# Designing a nanobody against a cyclic nucleotide-binding domain protein

The target is a bacterial protein containing a cyclic nucleotide-binding domain. The site lies mostly toward its C-terminal end, where strands and nearby loops present hydrophobic side chains among charged ones. The binder is a 117-residue nanobody.

Target sequence: MAATESKLWYLEQINLFKNLSPEEMSEIDQRAVMKSAEKNQFIYFPEEPSKVIYFLKRGRVKIGSYSEDGKEILKTVLYPGEVFGEMGILGESKRRDFAIAMDKDTRLCTLSIEEMKQIMSGNSELSLAVTKMIGEKLRKVELKLESVIFKDARTRVVDLIKEMGESYGVKVGEETLIKHNLTHQDIANLTATSRQTVTTILNELKELDLIYMERNRFLVRDLNALK

Starting nanobody: QVQLQESGGGLVQAGGSLRLSCAASGSISEFDYWGWYRQAPGKQRELVAVIMADNSYDADSVKGRFTISRDNAKNTVYLQMDSLRPEDTAVYYCNAIIFGEGKKTYWGQGTQVTVSS

Here is the predicted structure of the unmutated complex.
Amino acid sequence: MAATESKLWYLEQINLFKNLSPEEMSEIDQRAVMKSAEKNQFIYFPEEPSKVIYFLKRGRVKIGSYSEDGKEILKTVLYPGEVFGEMGILGESKRRDFAIAMDKDTRLCTLSIEEMKQIMSGNSELSLAVTKMIGEKLRKVELKLESVIFKDARTRVVDLIKEMGESYGVKVGEETLIKHNLTHQDIANLTATSRQTVTTILNELKELDLIYMERNRFLVRDLNALK
Amino acid sequence: QVQLQESGGGLVQAGGSLRLSCAASGSISEFDYWGWYRQAPGKQRELVAVIMADNSYDADSVKGRFTISRDNAKNTVYLQMDSLRPEDTAVYYCNAIIFGEGKKTYWGQGTQVTVSS
């Protein structure tokens, strides 16, 4: 069986690697390791050595930290095709965050930070692609800060629903189904507001017939027009 | 491999009723979503009704007249259509989604519903 849709086929789907030669892809394929994670399994913990870069093949991963009283603070959700754990390339010695699989049978391709650095040193185009990826992550953080400063909570919640629909949704007719499996508290953390405010906003969207919802799913009537 | 097959369409007088069925065959996991859509000539396909794990929802155009339901034992979804109007005339399509591995969407071939005045 193609566990398989092979490691190489999956690697070829990763945008970071799309311009690599067959020889370069073969080198990555030889060094990369496939890994599976169960729902709620830690991929890595805070204070763990930052030695592995991860390429998300299947499922979702949440990135977060713990407050002083042990409360989980969700920072972001990653979707298939995204890269994480990369801060070791930038000199991070120990993880500052956790990474936890959100879905059953989450699949990852892994490469050691040292191996990744070796490949990058022999390929300036890959090094530029990694630099661009990190710059795009920085830009996302800047946009989130701007959003918290200048947008109201309703707009931030709507923007999150649009992001989830574009990244994880299934379009069906004009509608988009999103099996998000997030609590209202998770949404509150992702949008920098309170759980109570999220619940109020979602009920307003429901009353306006802009979404149908149940505990772990949204059906968005028209994702592009949602506001 | 999953296939959806609609039945129960036909010609009916305004004010009448029809019950559409859509049965899934093949090796089947439980679906995360069942939907009924319709497409009238010259119009875009539109959502009519949906049923998910615990809840069902109807489009405004059919609210109070159509009821979606399911029988998980038969892997079948139904659309009870009451108080039919000529503007309900369309091809009705069944849809189902599995969010599991590979997120899979299945559509039936459609069944014609014609409501005469």

Residues are numbered sequentially along each chain, without an antibody numbering scheme. Every structure and every change in binding described here is computed, and none has been checked by measurement. Each round alters the parent, meaning the best design so far, and substitutions always refer to the nanobody.

## Round 1: A59D

A59, in CDR2, only grazes the target's Y212. How would A59D change the interaction?

It is predicted to weaken it, and the parent stays. The variant has no reliable placement on the target, so its contacts are unknown. An added carboxylate may be unwelcome here, since the neighbouring binder residue D60 already lies close to the target's acidic D209.

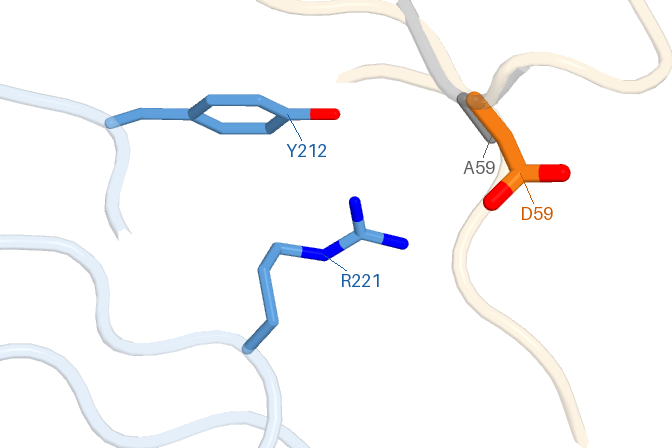
A59D is overlaid on the parent's pose near Y212 and R221, with the old side chain gray, the new one orange and target residues blue. In every panel, a dashed line is a polar contact in that particular model; a bond that most other predictions lack is treated as absent in the text.

## Round 2: Y33F

Y33, in CDR1, rests against the target's V172, L177 and L219. In which direction does binding move with Y33F?

Upward, by prediction, and Y33F is carried forward. F33 touches the same residues, although the binder's K103 loses its hydrogen bond to the backbone of target Y168. Removing a hydroxyl from these hydrophobic surroundings probably avoids the cost of shielding a polar group from water.

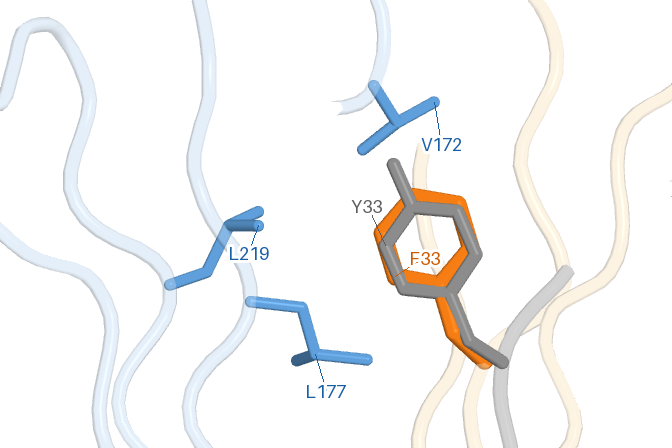
Y33F is shown with the target's V172, L177 and L219.

## Round 3: F99Y

F99, in CDR3, lies across the target's Y168, V170, L177, I178 and K179. Is the interaction likely to be reinforced by F99Y?

No, it is predicted to be badly undermined, and F99 stays. No convincing complex emerges. Tyrosine adds only a hydroxyl, which may find neither room nor a partner on this largely nonpolar patch.

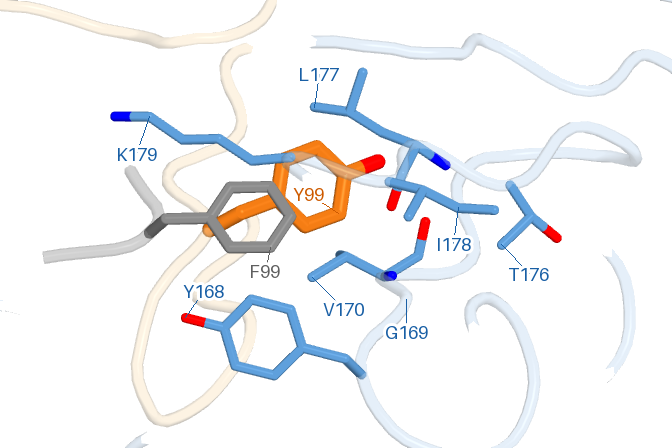
F99Y is overlaid on the parent's pose beside target residues including Y168, V170, L177 and K179.

## Round 4: F99L

F99L replaces the same ring, which spans the target patch from Y168 to K179, with an aliphatic side chain. Does it leave binding intact?

No, predicted binding is severely impaired, and the parent is kept. The variant's position on the target is uncertain. Leucine is hydrophobic too, so the result suggests that shape also matters here.

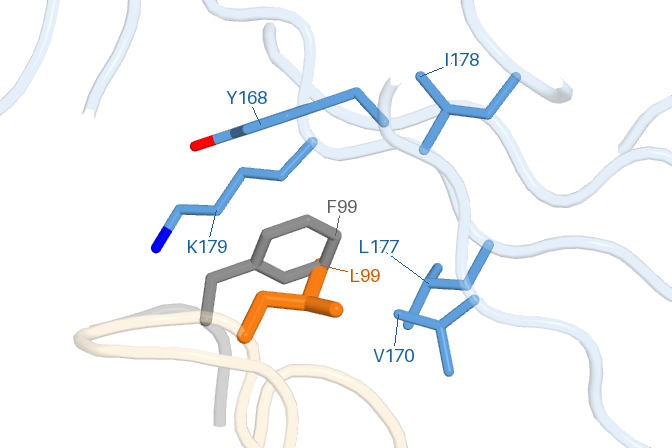
F99L is shown with the target's Y168, V170, L177, I178 and K179.

## Round 5: F99I and G100F

F99 covers the target's V170 and L177 and their neighbours, while G100 just brushes target R58. How does a variant with both F99I and G100F bind compared with the parent?

It is expected to bind far more weakly, finds no dependable pose and is set aside. Replacing glycine with a bulky residue could distort CDR3, but this round cannot separate that effect from the change at position 99.

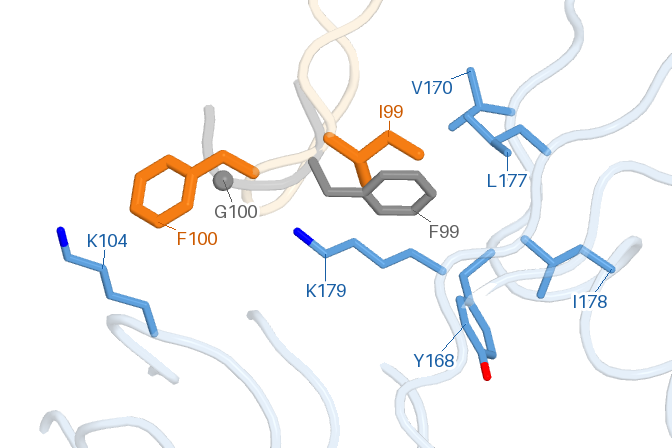
F99I and G100F are shown with the target's K104, Y168, V170, L177, I178 and K179.

## Round 6: F33E and N55K

F33 sits on the target's V172, L177 and L219, and N55 in CDR2 hydrogen-bonds to target E214. How would F33E with N55K change the interaction?

The pair would greatly weaken it, according to the prediction, so neither is kept. The complex cannot be modelled with confidence. A charge on a hydrophobic patch is a plausible cause, though the loss of asparagine's hydrogen bonding may contribute.

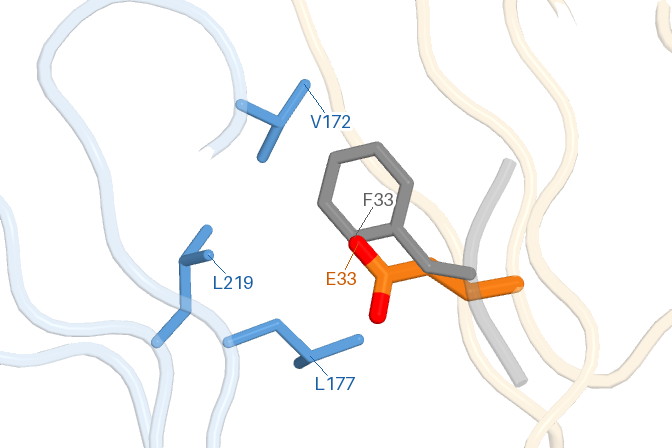
F33E is overlaid on the parent's pose with the target's V172, L177 and L219.

## Round 7: D54R

D54, in CDR2, hydrogen-bonds through its backbone to the target's E214, while their negative side chains lie close together. Which way does D54R send binding?

Sharply downward in the prediction, leaving the parent in place and giving no trustworthy pose. Reversing the charge might seem to remove a repulsion, so the parent's contacts do not explain this result. The target's adjacent R215 could oppose an incoming positive charge.

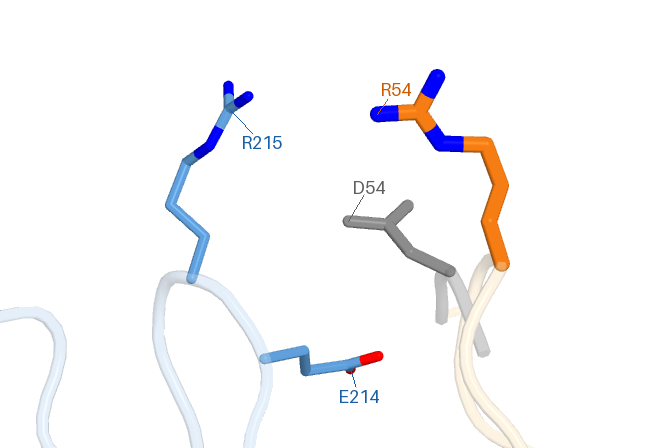
D54R is overlaid on the parent's pose near the target's E214 and R215.

## Round 8: D54K and F99S

D54 lies beside the target's E214, and F99 lies on the patch around V170 and L177. Are D54K and F99S together likely to reinforce the interaction?

No, they are predicted to undermine it heavily, and both are dropped. No clear binding arrangement appears. Lysine repeats the charge reversal of round 7 and serine removes most of a hydrophobic surface, so either could be responsible.

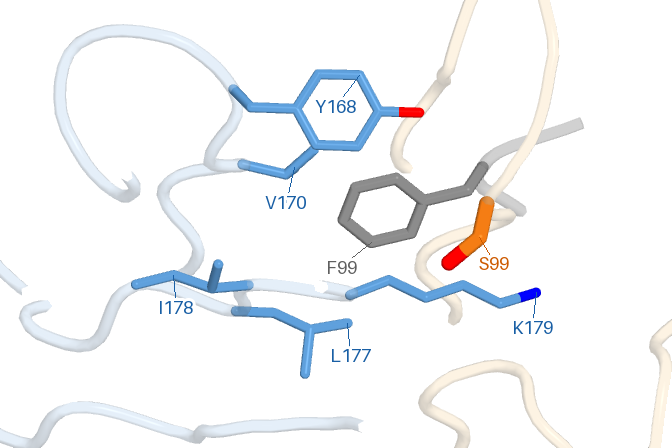
F99S is overlaid on the parent's pose with the target's Y168, V170, L177, I178 and K179.

## Round 9: N95F

N95, at the base of CDR3, touches the target's V172. Does N95F leave binding intact?

No, the computed binding suffers greatly, and N95 stays. The variant cannot be placed reliably. A ring could suit valine chemically, but the binder's Y37, I97 and W107 already surround V172 and may leave too little space.

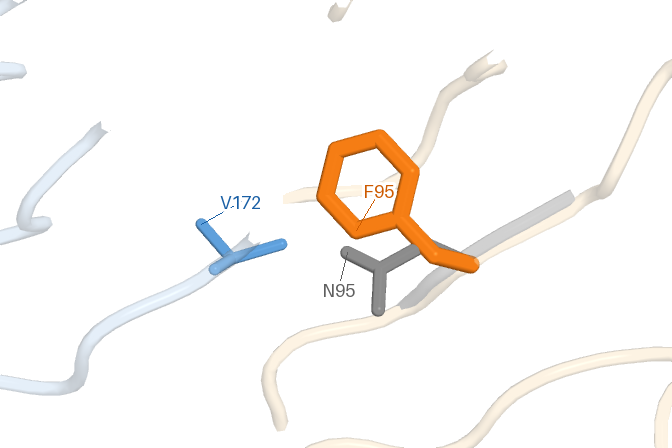
N95F is overlaid on the parent's pose next to the target's V172.

## Round 10: D32N and Y57F

D32, in CDR1, forms salt bridges with the target's K179 and R217. Y57, in CDR2, leans on target Y212 and hydrogen-bonds to the backbone of M213. How does the D32N and Y57F variant compare with the parent?

It is predicted to bind more weakly and is not kept. Its pose is unresolved. One substitution removes the charge needed for the salt bridges and the other removes a hydrogen-bonding hydroxyl, but their separate costs are unknown.

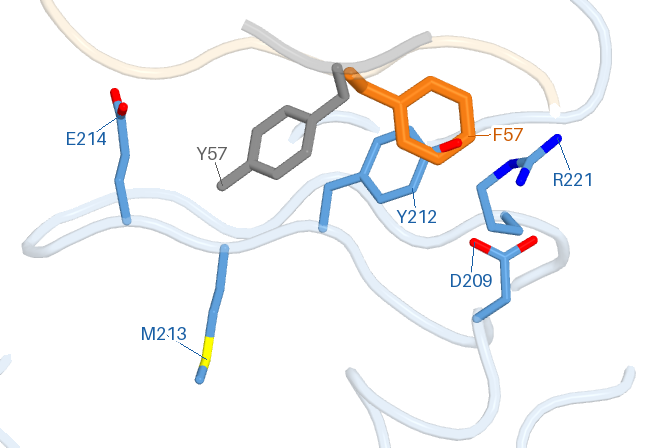
Y57F is overlaid on the parent's pose with the target's D209, Y212, M213, E214 and R221.

## Round 11: M52L

M52, in CDR2, lies against the target's E214 and R217. How would M52L change the interaction?

It is predicted to strengthen it, and M52L joins Y33F in the parent. L52 contacts the target's Y212, M213, E214 and L219, so the branched side chain seems to fit the more hydrophobic part of this surface. Elsewhere, the binder's A53 settles against E214, D54 forms a salt bridge with R215, and K103 regains its hydrogen bond to the Y168 backbone. That salt bridge offers a possible reason why positive residues at position 54 fared poorly.

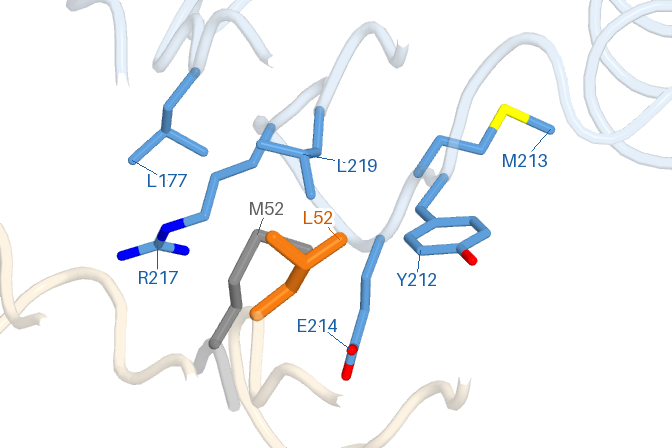
M52L is shown with the target's L177, Y212, M213, E214, R217 and L219.

## Round 12: A53G and F99I

A53 now rests on the target's E214, and F99 still spans Y168, V170, L177, I178 and K179. In which direction do A53G and F99I together move binding?

Upward, as computed, and both are carried forward. G53 only skims the target's E214 and R217, while I99 keeps V170, L177 and K179.

The surrounding interface shifts too. The binder's D32 gains packing against R217, Y37 reaches G173, and N55 hydrogen-bonds to the M213 backbone. Meanwhile F33 leaves V172 and L177, and V50 leaves L219.

Glycine may let CDR2 settle differently, but neither substitution can take the credit alone. Isoleucine is evidently acceptable at position 99 in this setting, so the failure in round 5 may reflect G100F or the earlier parent.

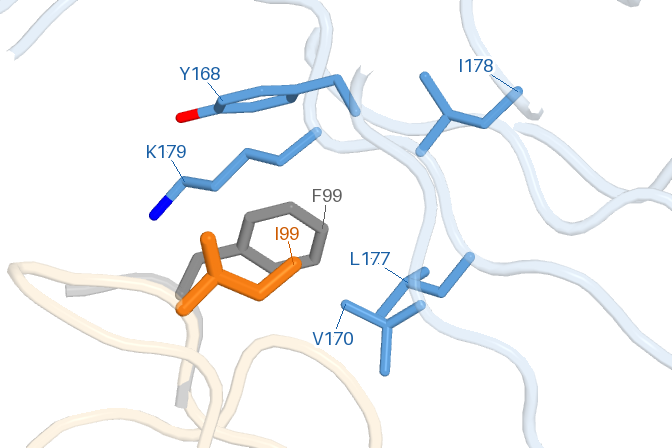
F99I is shown with the target's Y168, V170, L177, I178 and K179.

## Round 13: I99V

I99 touches the target's V170, L177 and K179. Is the interaction likely to be reinforced by I99V?

No, the prediction leaves it about as it is, and I99 stays. V99 keeps L177 and K179 but no longer reaches V170. That contact appears dispensable, perhaps because the binder's I97 also covers V170.

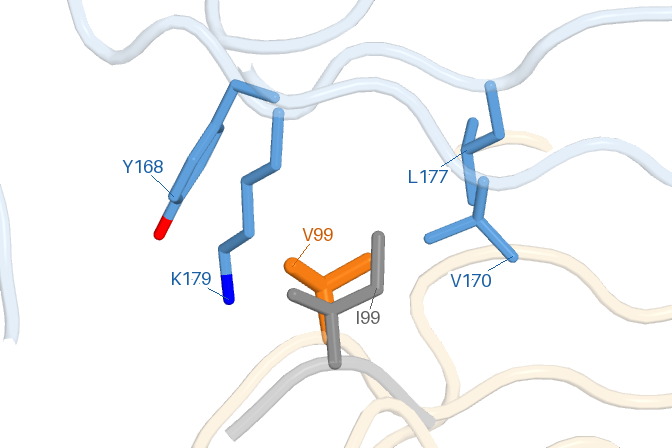
I99V is shown with the target's Y168, V170, L177 and K179.

## Round 14: E101R

E101, in CDR3, forms a salt bridge with the target's R58 but also lies near its acidic D105. Does E101R leave binding intact?

No, binding is predicted to be much worse, and E101 is retained. No credible pose is found. Arginine would turn the attraction to R58 into repulsion, which probably outweighs any benefit near D105.

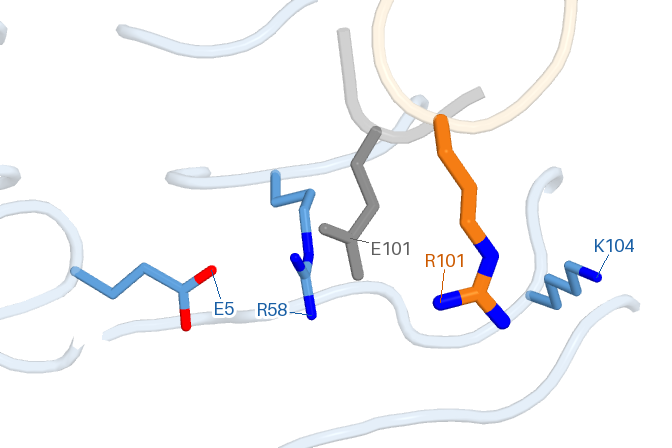
E101R is overlaid on the parent's pose with the target's E5, R58 and K104.

## The resulting design

The best design comes from round 12 and carries Y33F, M52L, A53G and F99I. It is predicted to bind far better than the starting nanobody, although its modelled interface is only moderately certain.

Final nanobody: QVQLQESGGGLVQAGGSLRLSCAASGSISEFDFWGWYRQAPGKQRELVAVILGDNSYDADSVKGRFTISRDNAKNTVYLQMDSLRPEDTAVYYCNAIIIGEGKKTYWGQGTQVTVSS

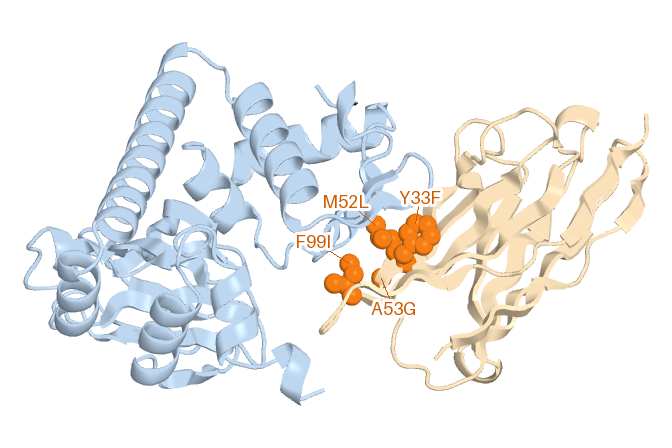
The final complex shows the target in pale blue and the binder in pale orange, with side chains that differ from the start as orange spheres.

## What this target wants from a binder

The predictions favor well-fitted hydrophobic side chains over the target's V170, V172, L177, Y212 and L219. The binder's I97 and I99, with framework residues Y37 and W107, cover the V170, V172 and L177 patch. F33 meets L219, while V50, L52 and Y57 gather on Y212.

Phenylalanine is preferred to tyrosine at position 33, and leucine to methionine at 52. Position 99 favors a nonpolar residue of suitable shape. Phenylalanine serves in the earlier parents, where leucine and tyrosine fare badly, and isoleucine or valine serves alongside L52 and G53.

Around these patches, the predictions favor keeping acidic residues: E101 facing the target's R58, D54 near E214 and R215, and D32 facing K179 and R217. They also favor keeping N55 and Y57, which hydrogen-bond to the M213 backbone. The evidence for D32, N55 and Y57 is less direct, because each changes only as part of a pair.

The predictions argue against positive charge at 54 or 101, aspartate at 59 and a bulky ring at 95. Paired substitutions also cast doubt on a charge at 33, serine at 99 and a large residue at 100.